Q: What surface does this minibinder cover on its target, a DUF2383 domain-containing protein from Bacteroidota?

The target sequence is: MSINKELLGIYQKALNQCRSAKLSYLKSADKQHLPEYKRFFNLQATVRNRIYNDLITLVNGKEVELDPSFLHNHNREEIMIATIGSEKQNAFSKAIESDESMIELMLQIMEIDVNSESQNGLIRFVEKLKNSLHTNRIFEKQSFLLREEKKVS

The 88-residue starting binder is: SVTMDDLSDDDQAKAWFFALQFRILLQIKLGEIRRQDPGIGPADLGARVERAILEQVDAFARETGSSPDAAEVMVQEARRIAREELAK

The predicted pose of the binder on its target:
Amino acid sequence: MSINKELLGIYQKALNQCRSAKLSYLKSADKQHLPEYKRFFNLQATVRNRIYNDLITLVNGKEVELDPSFLHNHNREEIMIATIGSEKQNAFSKAIESDESMIELMLQIMEIDVNSESQNGLIRFVEKLKNSLHTNRIFEKQSFLLREEKKVS
Amino acid sequence: SVTMDDLSDDDQAKAWFFALQFRILLQIKLGEIRRQDPGIGPADLGARVERAILEQVDAFARETGSSPDAAEVMVQEARRIAREELAK
């Protein structure tokens, strides 16, 4: 039994989910023709990239104390996640699912990692993601209504 | 004056989403107006578009809880979009 191994494993899943969210938003931006759509999706990707980098910094602090090889293993799951399902899902639906998974993983980490710096960092990430999730659900609803408006025009 | 980069990330996302929604709705509405009133003058058309901008920003900002600064940026972006779409 290794609490450090389990905790680092959950951190790795959260990092991979952040990368997946970033890449999903970037791919969604590339598919858009309207400049405002491109800017919207690129901004969403930038936000997830900042969370990813901050989480990497948090994990690197722990890994210097425990196991430096953790950084080497990140890239395998990133490639797998980036290729899954992007062509068949609505970009908002995928973004919402990704944000929900990321929040769940961060809450799981907070139950195990009682370090105060980790708690403070993860709380900020969860609050930011919850705000984005709320707004993205509104965007998804309005995108559906807009498609209905285009049908009757 | 407030710019997009002055906004929080959440407010920027709201402003960009409003802008994309507004462009699509404006394209639809301009098509309708031109079919129904092909003789409409540029000043009258511009006034109708400006009124729609203010109404749409107000409604969207209330629904999303956007800050006054975000609403100001939404108006700026909608006016830029309107200039582009009216010029074809």

A: It covers a mostly helical face. The target offers nonpolar and aromatic side chains, including L34, Y37, F40, I138, F139 and L146, alongside charged ones such as E36, R50 and K128. The binder's first helix makes most of the contacts, with help from its second and third. All the structures and binding effects described here come from computation, not measurement.

Q: What does R23Y do to the starting binder?

A: It is predicted to weaken binding greatly. R23, on the binder's first helix, forms a salt bridge with the target's E36. Tyrosine has no positive charge to offer that carboxylate, which may explain the loss. The design has no reliable bound model, so the ring's own contacts are unknown.

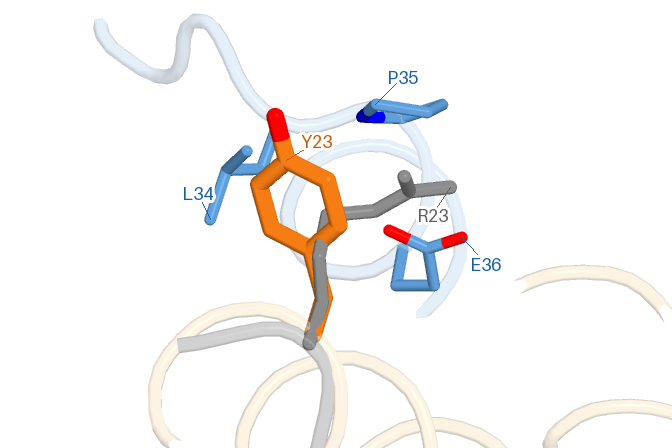
R23Y laid onto the earlier design's pose, with the old side chain in gray, the new one in orange and target residues L34, P35 and E36 in blue. Here and below, any dashes link polar atoms that lie close in one sampled model; the discussion ignores those that don't recur across predictions.

Q: How about W16E, on the same helix?

A: Predicted affinity decreases sharply. The binder's tryptophan lies against target residues E36, R39 and F40. The glutamate cannot be placed with confidence, but it probably gives up a broad packing surface while bringing a negative charge close to E36.

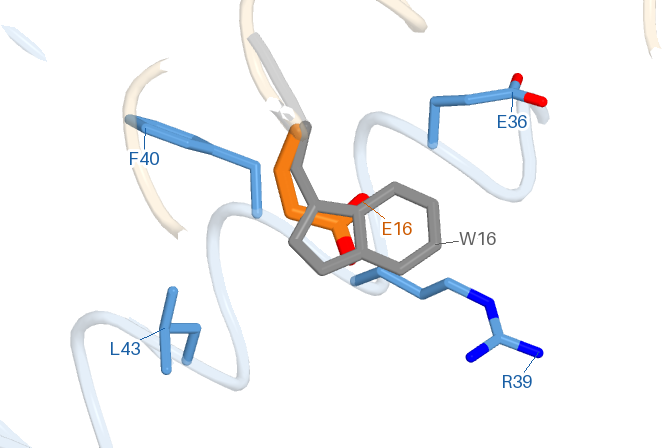
W16E superimposed on the earlier design's pose, with target residues E36, R39, F40 and L43.

Q: What happens with I81Y?

A: The predicted effect is strongly negative. I81 reaches from the binder's third helix to touch the target's E36. A longer, rigid tyrosine might crowd that glutamate and its salt bridges, though the modelled complex is too uncertain to show this.

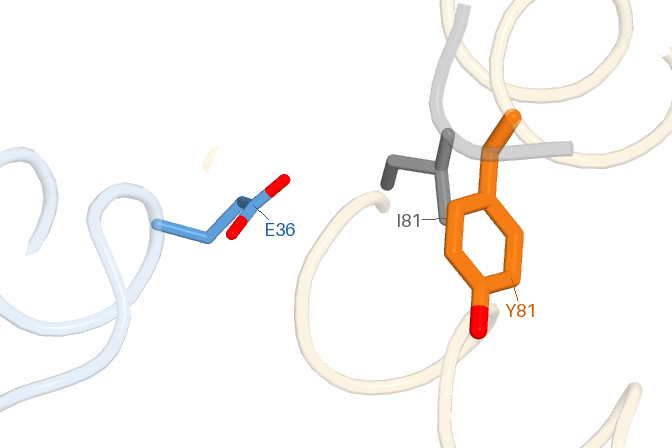
I81Y beside the target's E36.

Q: Back on the first helix, how does I24S fare?

A: This change is predicted to weaken binding substantially. The binder's I24 nestles against L34, L146 and K150 of the target. No dependable arrangement emerges with serine, which is presumably too small and polar to cover those leucines and the lysine's hydrocarbon stem.

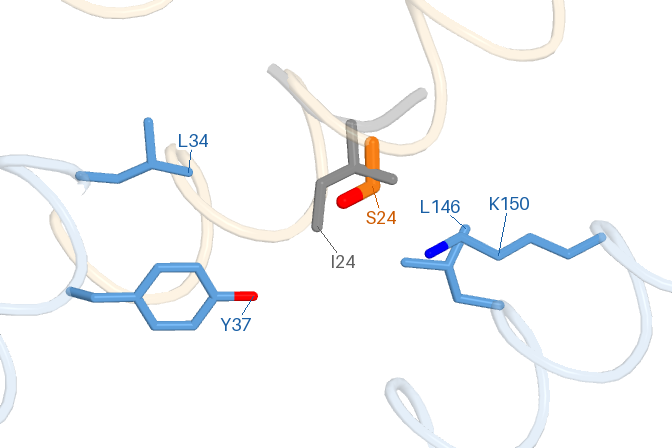
I24S among target residues L34, Y37, L146 and K150.

Q: And K14M?

A: There is a large decrease in predicted affinity. K14, on the binder's first helix, rests against the target's T135, while methionine's position is unresolved. The change removes a positive charge, but the lysine has no salt bridge to the target, so the contacts do not explain such a loss.

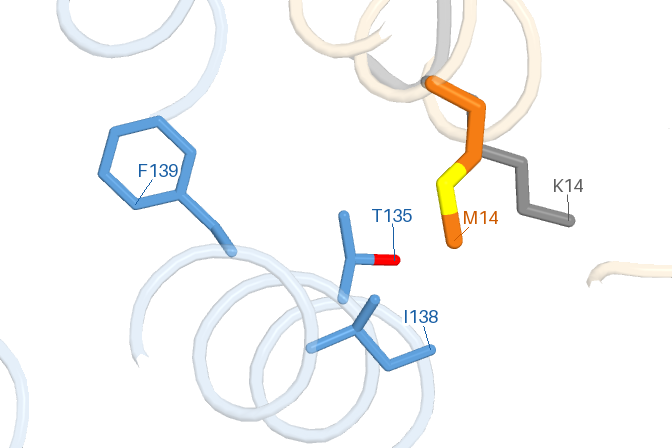
K14M with the target's T135, I138 and F139.

Q: What does methionine do elsewhere on that helix, in D9M?

A: Its predicted effect is very negative. The binder's D9 touches target V47 and forms salt bridges with target R50 and K128. A neutral side chain cannot keep those charge pairs, a likely reason why this design finds no convincing fit.

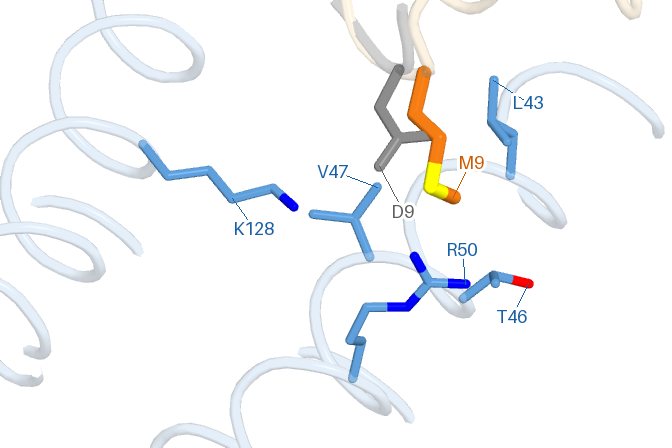
D9M near target residues L43, T46, V47, R50 and K128.

Q: What comes of F17G?

A: Predicted affinity decreases steeply. F17, in the middle of the binder's first helix, meets the target's F40, F92, F139 and Q142. How the glycine design would sit is unclear, but removing the side chain probably leaves this aromatic patch uncovered and may loosen the helix.

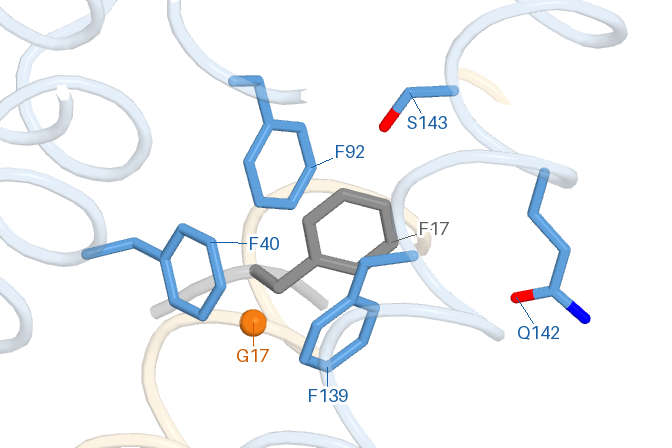
F17G with F40, F92, F139, Q142 and S143 of the target.

Q: Returning to binder position 23, what about R23N?

A: It is predicted to weaken binding by a wide margin, and no trustworthy complex results. Asparagine can form hydrogen bonds, but it is short and neutral, so it seems a poor substitute for arginine's salt bridge to the target's E36.

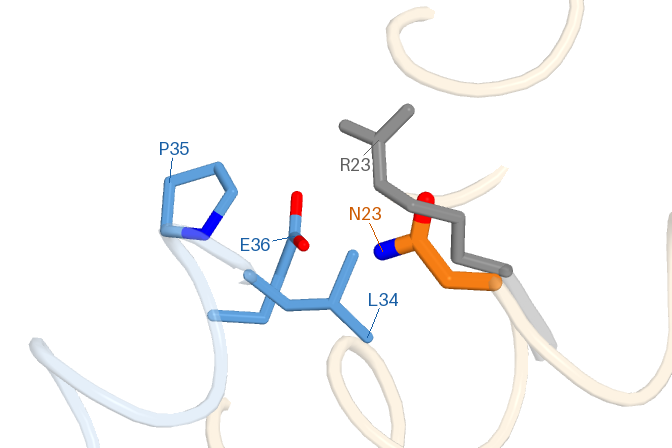
R23N overlaid on the earlier design's pose, beside target residues L34, P35 and E36.

Q: What is the effect of I24W?

A: The predicted effect is heavily negative. Tryptophan is hydrophobic but much bulkier than the isoleucine lying against target L34, L146 and K150, and its placement is uncertain. Taken with the serine result, this suggests that the site needs both nonpolar character and moderate size.

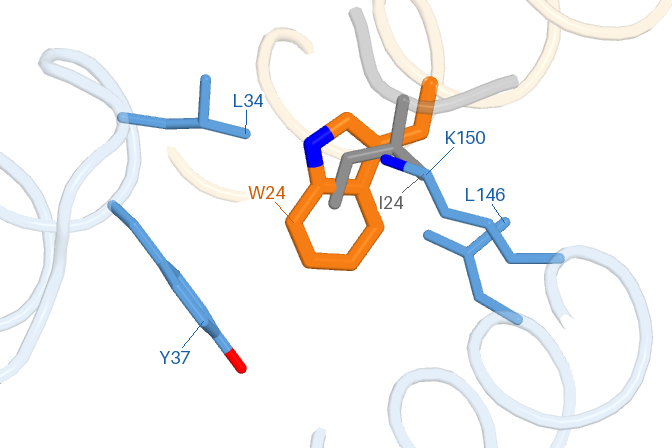
I24W with the target's L34, Y37, L146 and K150.

Q: How does W16Y compare with the best design so far?

A: Predicted affinity decreases greatly against that design, which is still the starting binder. Tyrosine keeps an aromatic ring, yet yields no credible bound structure. Since glutamate also fares badly, the contact with target E36, R39 and F40 may depend on the breadth and shape of tryptophan's fused rings.

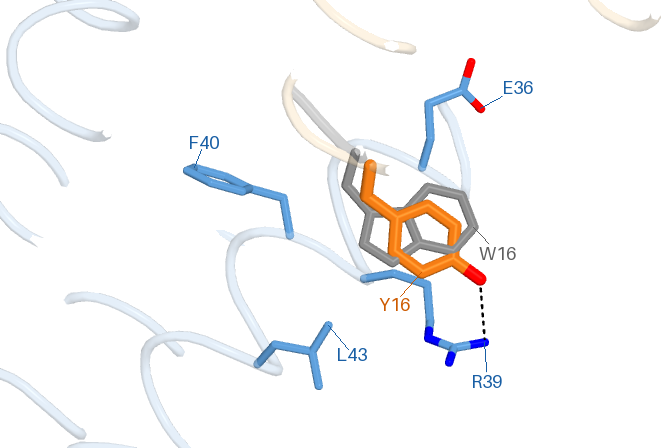
W16Y next to target residues E36, R39, F40 and L43.

Q: And R23K?

A: This is predicted to weaken binding severely. Lysine keeps the charge, but the model is too unsure to say whether it reaches the target's E36. With tyrosine and asparagine also unfavorable, the inference is that the salt bridge needs arginine's reach and flat, hydrogen-bonding guanidinium group as well as its charge.

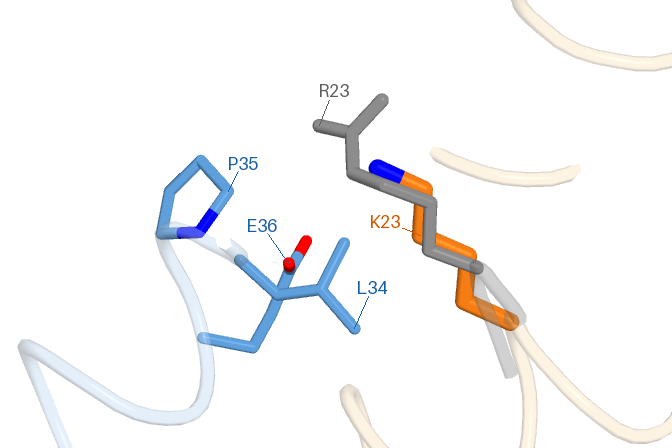
R23K with L34, P35 and E36 of the target.

Q: How does D9H turn out?

A: Predicted affinity decreases a great deal. Histidine, whose contacts cannot be reliably assigned, lacks the negative charge that pairs the binder's aspartate with target R50 and K128. It shares that lack with methionine, which points to the salt bridges as what matters here.

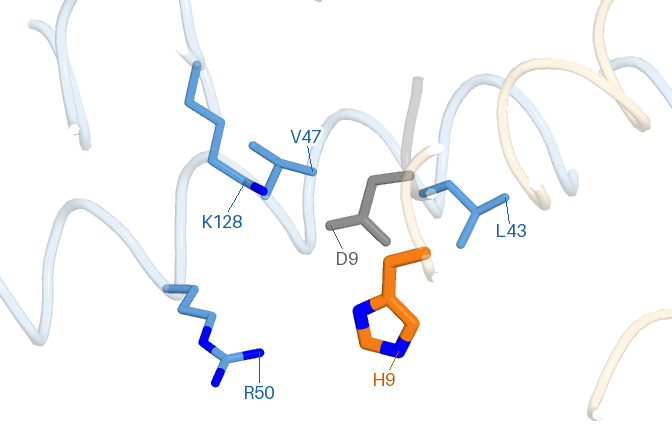
D9H with target residues L43, V47, R50 and K128.

Q: What does A19R do?

A: It has a large negative predicted effect. The small A19, on the binder's first helix, sits against target E36, which already pairs with binder R23 and R80. There may be no room for another arginine, however attractive its charge, although no well-defined complex is available to confirm that.

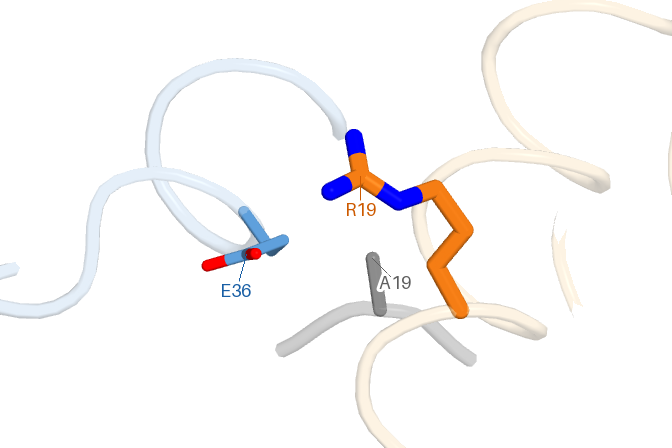
A19R alongside target residue E36.

Q: What happens with F17L?

A: Predicted affinity increases greatly, making this the best design so far. Leucine keeps the ring's contacts with target F40 and F139, gives up F92 and picks up Y37 and I138, while its backbone forms a hydrogen bond with target Q142. Q142 also gains a hydrogen bond with binder Q21 and loses one with binder E63.

Given the glycine result, the position seems to need a hydrophobic side chain, and a branched leucine may settle among the target's rings more easily than phenylalanine. F17L is carried forward.

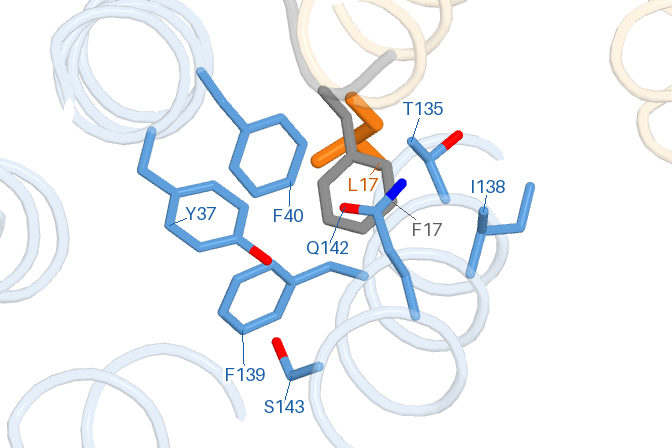
F17L among the target's Y37, F40, T135, I138, F139, Q142 and S143.

Q: With that leucine in place, what does L20G do?

A: It is predicted to strengthen binding. L20, about a turn further along the binder's first helix, presses against target L34, E36 and Y37, whereas glycine only grazes them. Elsewhere, binder L17 gains a contact with target T135, and binder L25 loses one with target E149.

These contacts do not readily explain the gain, since glycine gives up packing and usually destabilizes a helix. One possibility is that less bulk lets the neighboring side chains seat themselves better. The best design so far now carries both F17L and L20G.

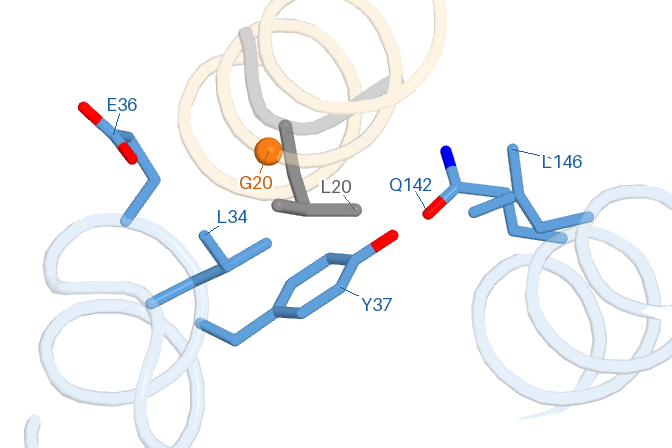
L20G with target residues L34, E36, Y37, Q142 and L146.

Q: What comes of adding I28L to that design?

A: Predicted affinity stays about the same. I28, toward the far end of the binder's first helix, lies against target K150, while leucine merely brushes target E149. A close approach between the negative charges of binder E32 and target E149 also disappears, so less repulsion may offset the lost packing. The change is not kept.

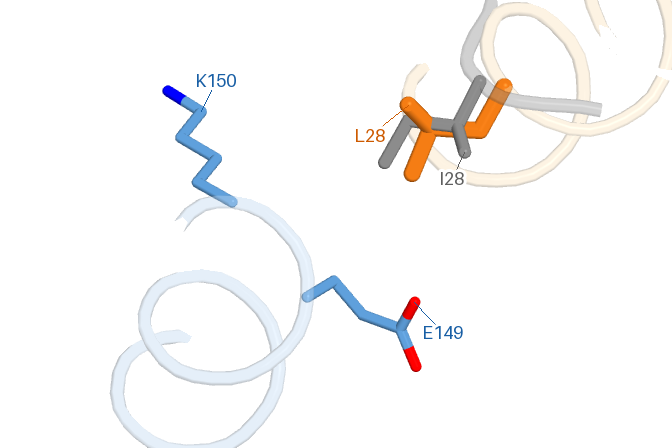
I28L beside the target's E149 and K150.

Q: How about A13V, earlier in that helix?

A: The predicted effect is roughly neutral. The binder's alanine touches target F40, and the larger valine reaches L43 and Q44 as well. Binder D10 gains a salt bridge with target K128, and binder E32 meets target S153. However, binder L17 loses its contacts with target Y37 and T135 and its backbone hydrogen bond to Q142. The gains and losses plausibly cancel, and alanine stays.

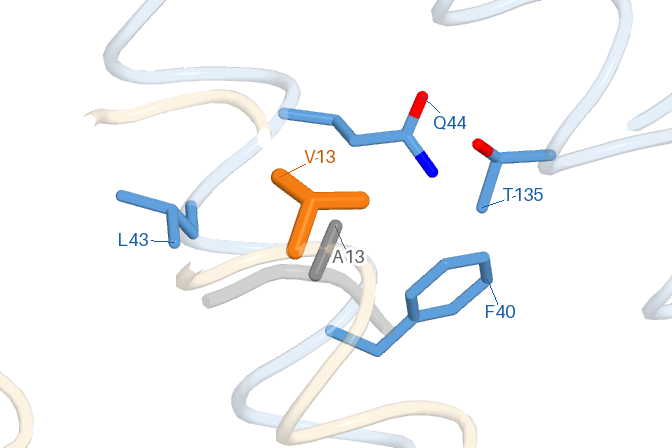
A13V with F40, L43, Q44 and T135 of the target.

Q: And Q21V?

A: It is predicted to leave binding essentially unchanged. In the best design so far, Q21 on the binder's first helix rests against target Q142. Valine keeps that contact and adds target Y37 and L146, but binder L17 again loses its contacts with Y37 and T135 and its backbone hydrogen bond to Q142. As with A13V, new packing seems to come at a neighbor's expense, and the change is not carried forward.

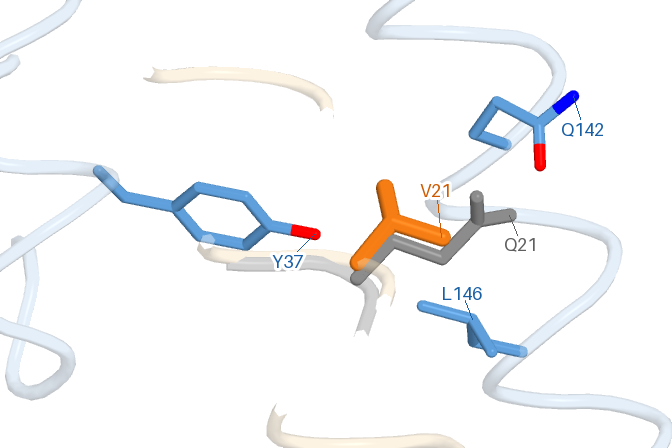
Q21V near target residues Y37, Q142 and L146.

Q: Which design is best overall?

A: The one with F17L and L20G. Its predicted affinity is far higher than the starting binder's, and its interface is modelled with confidence.

Its sequence is: SVTMDDLSDDDQAKAWLFAGQFRILLQIKLGEIRRQDPGIGPADLGARVERAILEQVDAFARETGSSPDAAEVMVQEARRIAREELAK

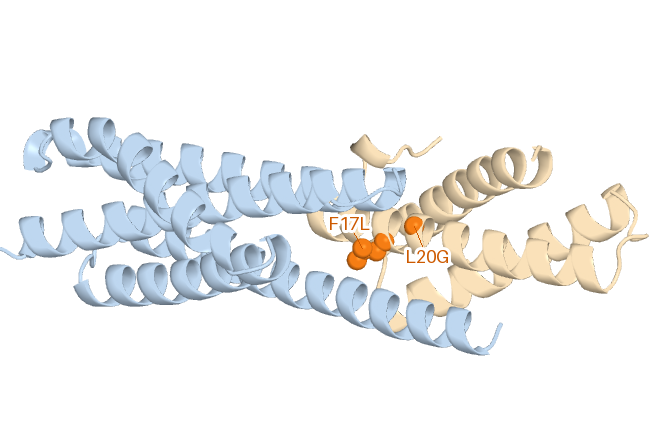
The whole final complex, with the target in pale blue, the binder in pale orange and the changes F17L and L20G marked by orange spheres.

Q: What does this target want from a binder?

A: The predictions favor a helix that combines closely fitted hydrophobic side chains with specific charge pairs. At binder position 17 they prefer leucine to phenylalanine against the target's Y37, F40, I138 and F139, and strongly disfavor glycine. With that leucine present, they prefer glycine to leucine at position 20. They also favor keeping the broad tryptophan at 16, over target E36, R39 and F40, and the medium-sized isoleucine at 24, against target L34 and L146.

For the charge pairs, they favor aspartate at binder position 9, facing target R50 and K128, and arginine at 23, facing target E36, where even lysine is no substitute. In the starting binder they argue against removing these charges, replacing K14 with methionine, or adding bulk at 19, 24 or 81. Modest hydrophobic changes at binder positions 13, 21 and 28 bring no clear predicted gain, so a new contact is best weighed against those lost around it.